# Side-chain replacements in a minibinder against a Cytophagales response regulator

The starting design was a 66-residue minibinder that laid two helices against its target, a response regulator from Cytophagales. The target sequence may represent a single domain of that protein.

Target: MASDLSKKKILLAEDDGDDRQFFVDFLGDRTDIELLPSVTTGVEVIDYLSGISWPEALPNIIILDQNMPKMNGIETLRSIKSTTWFSRMEVVIYSTYVGRELIDEGRKLGAVLVKSKPVTKEGYNEMMDEILTVCGSISVG

Starting design: QRYEEFLGLSDEEAIEAAHVIQKRLRRLARRIRTPEDEREFEAAEEEYDDILDYLGDRELARRLRQ

A model of the two together, with the target as the first chain:
């Protein structure tokens, strides 16, 4: 099994500039992840992924804001999972509001988690810890 | 008066309102250093909780009609 010495690469899709900055501010001092430059819409996620030439260059984890213009988080998740080459990526939906409908649809489409957006640094780090645990942040042989 | 201010909002409008409050919470959480800052955070947190409860109640009502 190849060693997983590299940090987990995280792509955030988030249209709100303040929320993008909070994500970086609250998580940027972590040493177990690499925060890739964020994108702002589901279309930009697909464009970014389509420009990648080989599987090892893909993000390990994509975190999608549900509430993005043009192509929301669920629509983006559906597109990612319908494309064989992208389907191995772990996708998290995070949203201001998380109700039963969003959880059910996200799970049906293959999201590993559907989470409420946190408000504190501690909350963001607890969320990231959960994400890394679910996505196998430690290499499994 | 828990829901009175939210009456007439579509789900999209209520979610956007919740997002605005949540951003305010993040700004306040970053700068809390005084009792006044803490009171502002708690007040915003109450408003946030109210609109999330409103959204949850609306979702439940929709599910029960189906």
């Amino acid at each position: 099994m190849a060693s997983d010495l590299s940090k987990k690469k995280i792509l955030l899709a988030e249209d709100d500039g303040d929320d993008r900055q909070f994500f970086v501010d609250f998580l940027g001092d972590r040493t177990d992840i690499e925060l890739l430059p964020s994108v702002t819409t589901g279309v930009e996620v697909i464009d970014y992924l389509s420009g990648i030439s080989w599987p090892e260059a893909l993000p390990n984890i994509i975190i999608l804001d549900q509430n993005m213009p043009k192509m929301n988080g669920i629509e983006t998740l559906r597109s990612i999972k319908s494309t064989t080459w992208f389907s191995r990526m772990e996708v998290v939906i995070y949203s201001t509001y998380v109700g039963r409908e969003l959880i059910d649809e996200g799970r049906k489409l293959g999201a590993v988690l559907v989470k409420s957006k946190p408000v504190t640094k501690e909350g963001y780090n607890e969320m990231m810890d959960e994400i890394l645990t679910v996505c196998g942040s430690i290499s499994v042989g | 008066q828990r829901y009175e201010e939210f009456l007439g909002l579509s789900d999209e409008e209520a979610i956007e309102a919740a997002h605005v409050i949540q951003k305010r919470l993040r700004r306040l959480a970053r700068r809390i250093r005084t009792p006044e800052d803490e009171r502002e955070f708690e007040a915003a947190e109450e408003e946030y909780d109210d609109i999330l409860d409103y959204l949850g109640d609306r979702e439940l009502a929709r599910r029960l009609r189906q």

Nothing was tested at the bench; all structures and effects on binding were model predictions.

On the binder's first helix, Lys23 and Arg26 faced an acidic patch formed by target Asp16, Asp18 and Asp19, while binder Gln22 and Leu25 met the target loop around Val119. The second helix followed the target from Thr96 to Glu101. Each variant was made from, and compared with, the best design so far, called the parent.

## p.Lys23Val + p.Arg26Tyr

Binder Lys23 formed salt bridges with target Asp16 and Asp18. Binder Arg26 paired with target Asp19 and hydrogen-bonded to Tyr124 and the Pro118 backbone. With valine and tyrosine in their places, the variant ranked far worse.

The model found no reliable pose. Removing positive charge opposite the acidic patch was the likely cause, though the two replacements could not be judged separately.

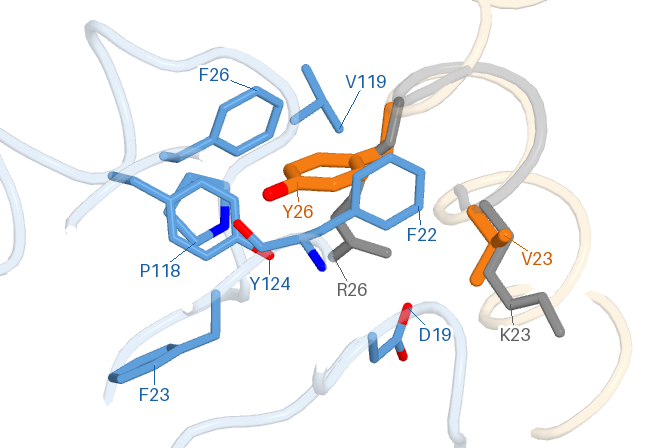
The p.Lys23Val + p.Arg26Tyr variant laid onto the parent's pose, with old side chains gray, new ones orange, and target residues, including Asp19, Phe22 and Tyr124, blue. The close-ups each come from a single predicted structure, whose polar contacts are dashed; the text counts only contacts that most of the models share.

## p.Arg27Ile + p.Arg62Lys

Isoleucine replaced binder Arg27, which only grazed target Asp18 and Phe22, and lysine replaced binder Arg62, the salt-bridge partner of target Glu101. By the model, this variant was less likely to bind.

Its placement was uncertain. Isoleucine removed a charge near the acidic patch, while lysine kept its charge but had less reach than arginine; either may have mattered.

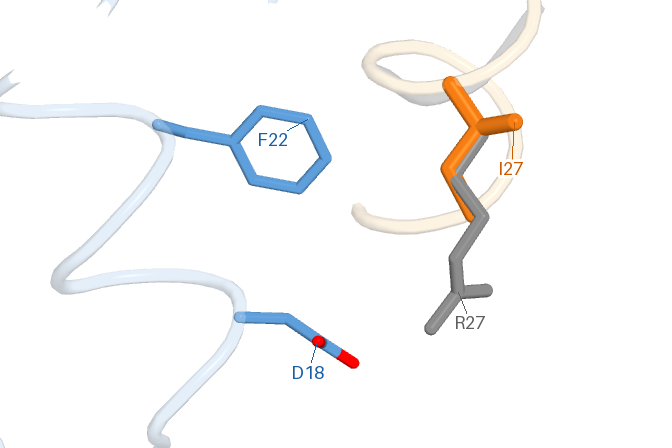
The p.Arg27Ile replacement beside target Asp18 and Phe22.

## p.Gln22Arg

Binder Gln22 hydrogen-bonded to target Thr96 and the Lys117 backbone and rested against Val119. With arginine there, the modelled interface deteriorated sharply.

No dependable pose emerged. A neutral amide can both donate and accept hydrogen bonds, and the longer, positive arginine probably fitted poorly beside target Lys117.

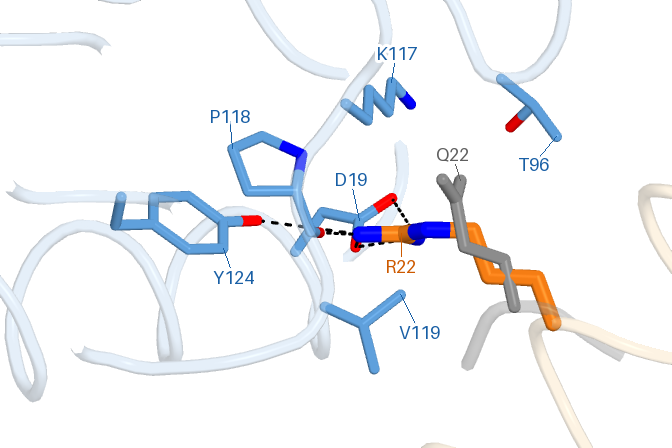
The p.Gln22Arg replacement among target Thr96, Lys117, Pro118 and Val119.

## p.Lys23Gln + p.Leu55Arg

Binder Lys23, the partner of target Asp16 and Asp18, became glutamine, and binder Leu55, which lay against target Tyr97, became arginine. The pair ranked worse.

The model could not place it with confidence. Glutamine cannot form salt bridges, and arginine put charge at a hydrophobic contact, so both were plausible causes.

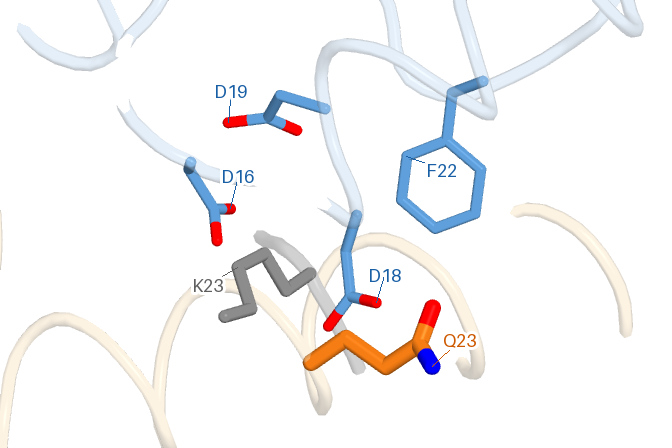
The p.Lys23Gln replacement opposite target Asp16, Asp18 and Asp19.

## p.Lys23Tyr + p.Ala29His

Here tyrosine replaced binder Lys23 at the acidic patch, and histidine replaced binder Ala29, which lightly brushed target Val119 and Thr120. The modelled interface deteriorated.

The pose was unresolved. Lost charge pairing, added bulk where alanine had been, or both could have been responsible.

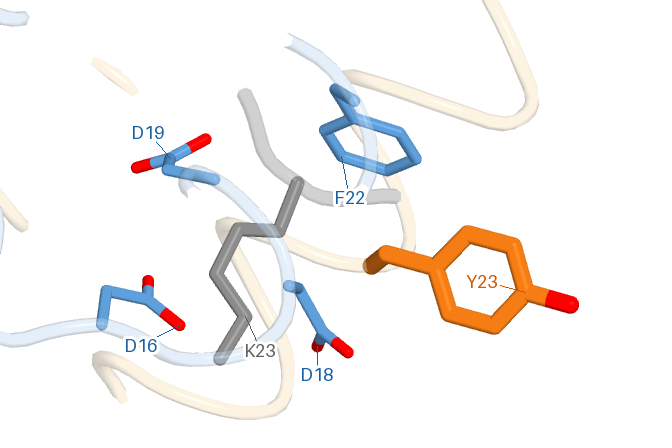
The p.Lys23Tyr replacement with target Asp16, Asp18, Asp19 and Phe22.

## p.Gln1Met + p.Ala18Ser + p.Asp37Asn

Binder Gln1 and Asp37 had no lasting contact with the target, and binder Ala18 just reached target Thr96. Replacing them with methionine, asparagine and serine, respectively, gave a variant that ranked worse.

It had no trustworthy pose, which the parent's sparse contacts at these positions did not explain.

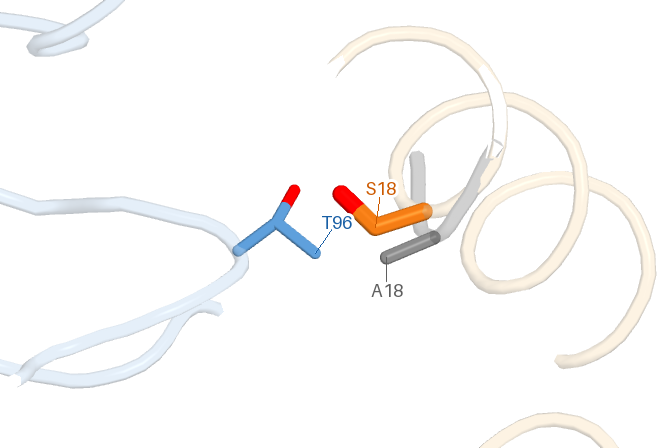
The p.Ala18Ser replacement next to target Thr96.

## p.Glu59Lys

Binder Glu59 hydrogen-bonded to target Tyr97 and the backbone of Arg100 and Glu101, although it sat near the like charge of Glu101. Reversing its charge with lysine made binding less likely, by the model.

No clear pose was predicted. A carboxylate can accept hydrogen bonds from backbone NH groups and a lysine side chain cannot, which probably outweighed any relief of repulsion.

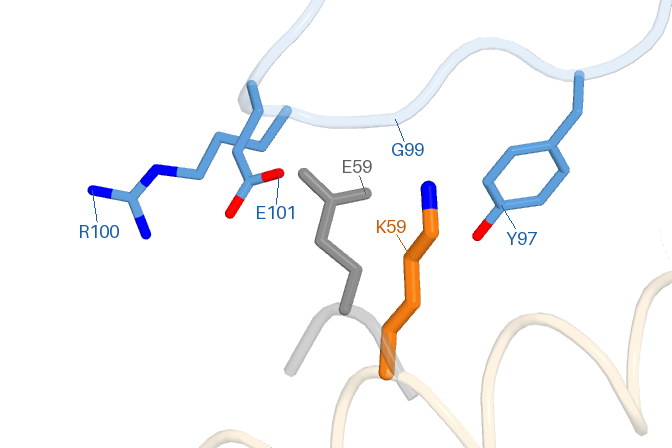
The p.Glu59Lys replacement near target Tyr97, Gly99, Arg100 and Glu101.

## p.Ala18His

Binder Ala18, in marginal contact with target Thr96, was changed to histidine on its own. This variant ranked far worse.

The model did not settle on a pose. The imidazole ring may have been too large for the space beside target Thr96.

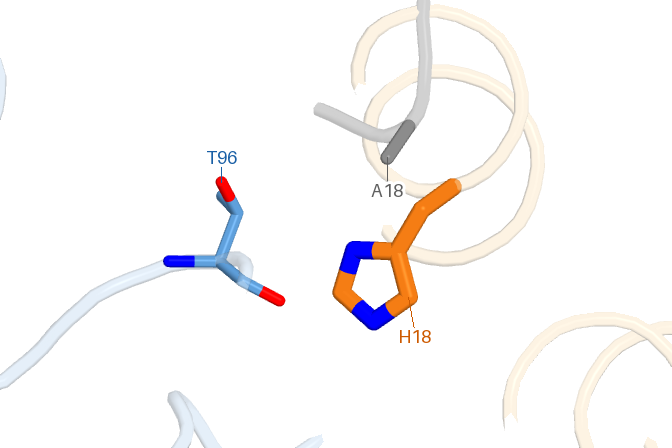
The p.Ala18His replacement beside target Thr96.

## p.Arg30Leu + p.Leu52His

Leucine replaced binder Arg30, which touched target Phe22 and formed a salt bridge with Asp25. Histidine replaced binder Leu52, which skimmed target Thr96 and Tyr97. The modelled interface improved, and this variant became the parent.

Binder Leu30 nestled against target Phe22, Asp25 and Phe26, and binder His52 against target Tyr97. Binder Gln22 lost its hydrogen bond to target Thr96 and its packing against Lys117. Better coverage of the aromatic rings probably repaid these losses and that of the salt bridge, but neither replacement was tested alone.

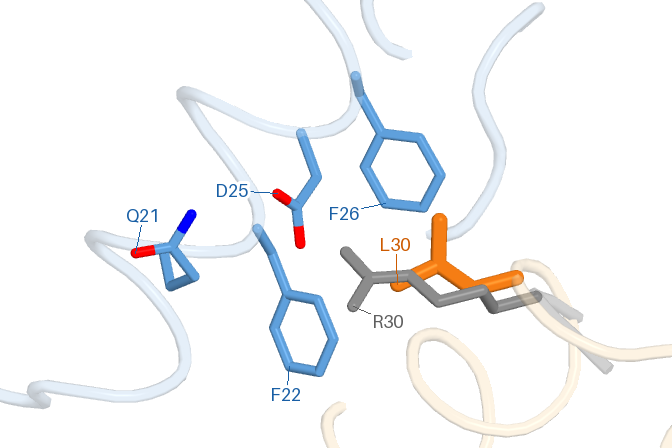
The p.Arg30Leu replacement with target Phe22, Asp25 and Phe26.

## p.Arg26Leu + p.Leu55Met

Binder Arg26, bonded to target Asp19, Pro118 and Tyr124 and flanked by Phe22, Phe26 and Val119, became leucine. Binder Leu55, on target Tyr97, became methionine. The result ranked far worse.

Binder Met55 still met target Tyr97, and binder Leu26 kept the hydrophobic neighbors but none of arginine's polar bonds. Binder Gln22 switched its backbone partner from target Lys117 to Pro118, and binder Tyr48 lost its bond to the target Thr96 backbone. The missing arginine network seemed the likeliest cause, although methionine could have contributed.

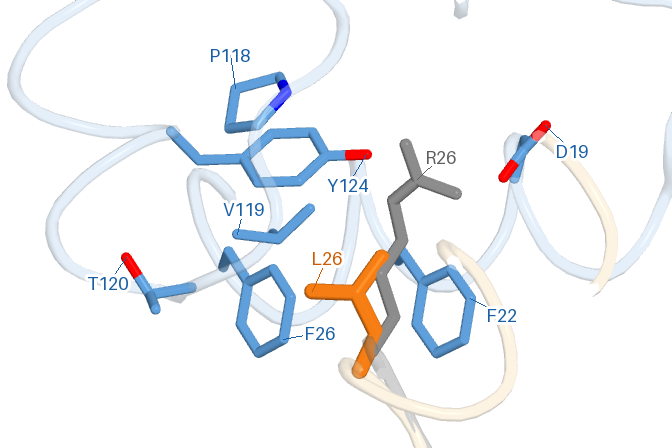
The p.Arg26Leu replacement among target Asp19, Phe22, Phe26, Pro118 and Tyr124.

## p.Ile51Val

Binder Ile51, on the second helix, made no persistent target contact. Shortening it to valine made the design more likely to bind, by the model, and the replacement was carried forward.

Valine made no steady contact either, so the contacts left this gain unexplained.

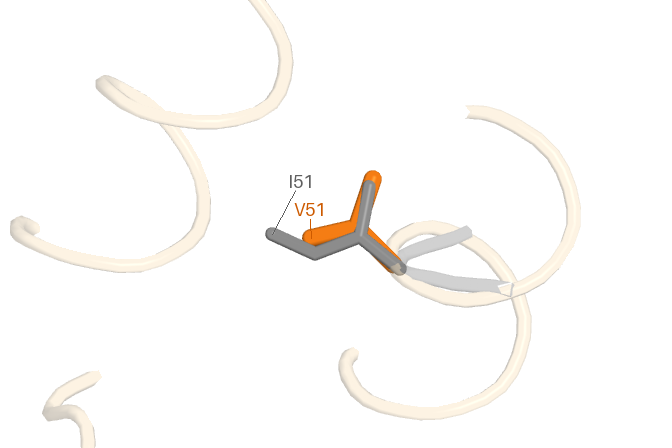
The p.Ile51Val replacement, with no target residue near enough to draw.

## p.Glu4Arg + p.His19Lys + p.Glu45Leu

Binder His19, hydrogen-bonded to target Asp16 in this parent, became lysine. Binder Glu4 and Glu45, neither in regular contact with the target, became arginine and leucine. The variant ranked better, and all three replacements entered the parent.

Binder Lys19 lay against target Asn67 and Thr96, while the other two stayed out of the interface. Binder Lys23 lost its close packing with target Asp16 but kept the salt bridge. The new lysine contacts may have helped, as may a more positive binder facing an acidic patch; no single replacement could be credited.

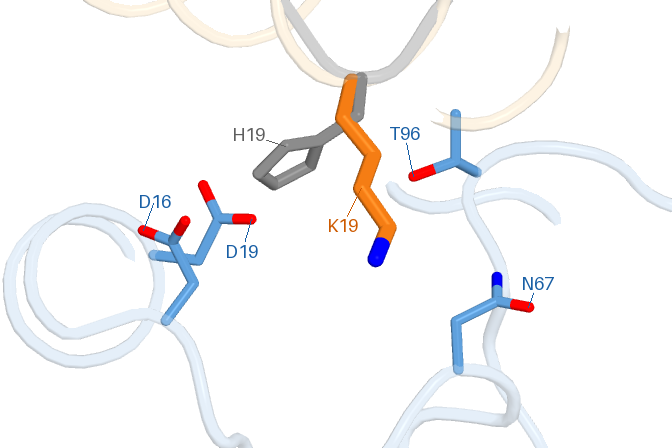
The p.His19Lys replacement with target Asp16, Asp19, Asn67 and Thr96.

## p.Ile32Pro

Proline replaced binder Ile32, a loop residue without a stable target contact. The ranking was essentially unchanged, and the parent was retained.

Proline also stayed clear of the target, and the loop apparently tolerated its restricted backbone.

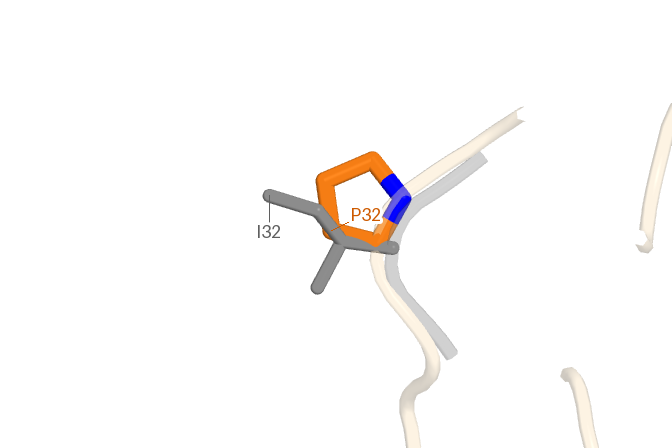
The p.Ile32Pro replacement, with no target residue close enough to show.

## p.Ala18Ser + p.Tyr48Gln

Binder Ala18, at the edge of target Thr96, became serine, and binder Tyr48, hydrogen-bonded to that threonine's backbone, became glutamine. The variant ranked about level with the parent and was not kept.

Binder Ser18 remained peripheral, and Gln48 made no lasting contact. Binder Gln22 and His52 now bonded to the target Thr96 backbone, perhaps compensating, with Gln22 giving up its bond to target Lys117.

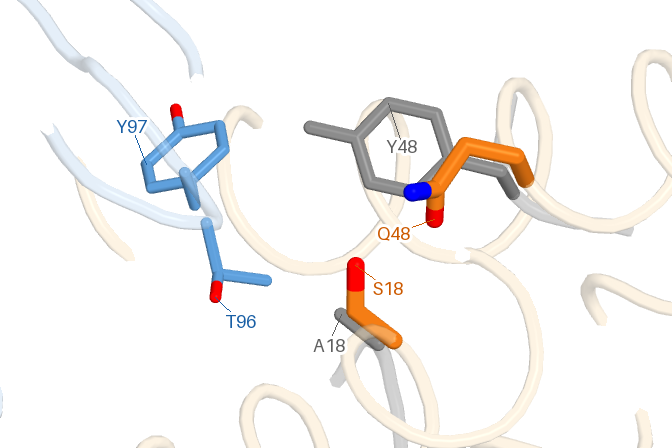
The p.Ala18Ser + p.Tyr48Gln replacements near target Thr96 and Tyr97.

## p.Tyr48Gln

Glutamine next replaced binder Tyr48 alone, again removing a partner of the target Thr96 backbone. The modelled interface held roughly steady, and the parent stayed.

Binder Gln48 only brushed target Val119, and binder Gln22 and His52 rearranged as before. This suggested that neighbors could stand in for the tyrosine, and that serine at binder position 18 had mattered little in this parent.

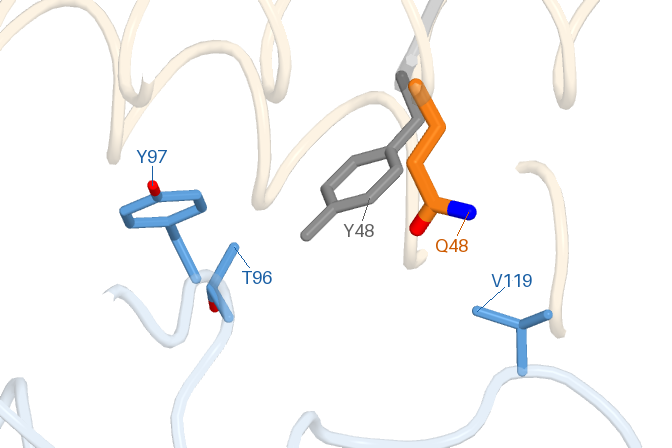
The p.Tyr48Gln replacement with target Thr96, Tyr97 and Val119.

## p.Ala29Leu

Binder Ala29 by now sat against target Thr120. With leucine there, the design was far less likely to bind, by the model.

Leucine contacted target Phe22 instead. Binder Lys23 lost its salt bridge to target Asp18, and binder Gln22 its contact with target Val119, although binder His52 gained a bond to the target Thr96 backbone. The larger side chain probably displaced the first helix.

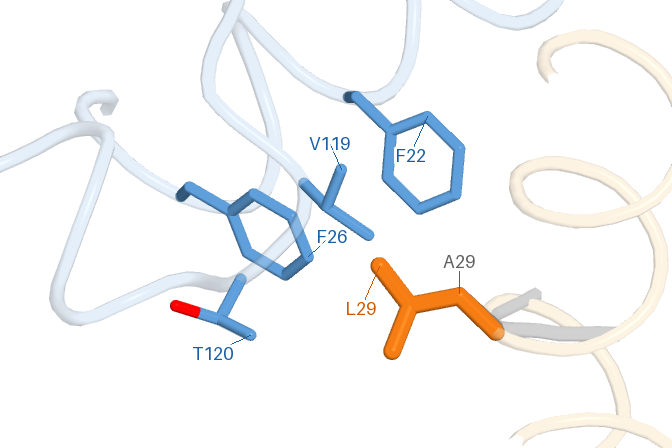
The p.Ala29Leu replacement, with the parent laid onto the new pose, near target Phe22, Phe26, Val119 and Thr120.

## The final design

The best design carried p.Glu4Arg + p.His19Lys + p.Arg30Leu + p.Glu45Leu + p.Ile51Val + p.Leu52His. It ranked far better than the start, and its interface was predicted with confidence.

Final sequence: QRYREFLGLSDEEAIEAAKVIQKRLRRLALRIRTPEDEREFEAALEEYDDVHDYLGDRELARRLRQ

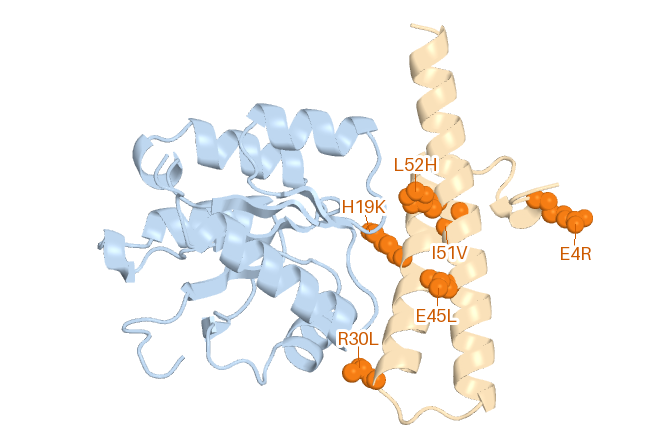
The whole final complex, with the target pale blue, the binder pale orange and side chains that differ from the start as orange spheres.

## What the predictions favored

The predictions favored a positive first helix opposite the target's acidic patch. Binder Lys23 paired with target Asp16 and Asp18, binder Arg27 with target Asp18, and binder Arg26 with target Asp19 while also bonding to Pro118 and Tyr124. Around these, the best design placed nonpolar binder Leu25 and Leu30 on target Val119 and the Phe22–Phe26 surface, neutral binder Gln22 at the target Lys117 backbone, and binder Lys19 by target Asn67 and Thr96.

On the second helix, the favored arrangement covered target Tyr97 with binder His52 and Leu55, offered binder Glu59 as an acceptor to the target backbone, and paired binder Arg62 with target Glu101. Binder positions 32 and 48 tolerated the replacements tried.

The clearest binder changes to avoid, by the model, were bulky side chains at Ala18 or Ala29, arginine at position 22 and charge reversal at Glu59. Every variant that replaced binder Lys23, Arg26 or Leu55 also ranked worse, though always alongside another replacement.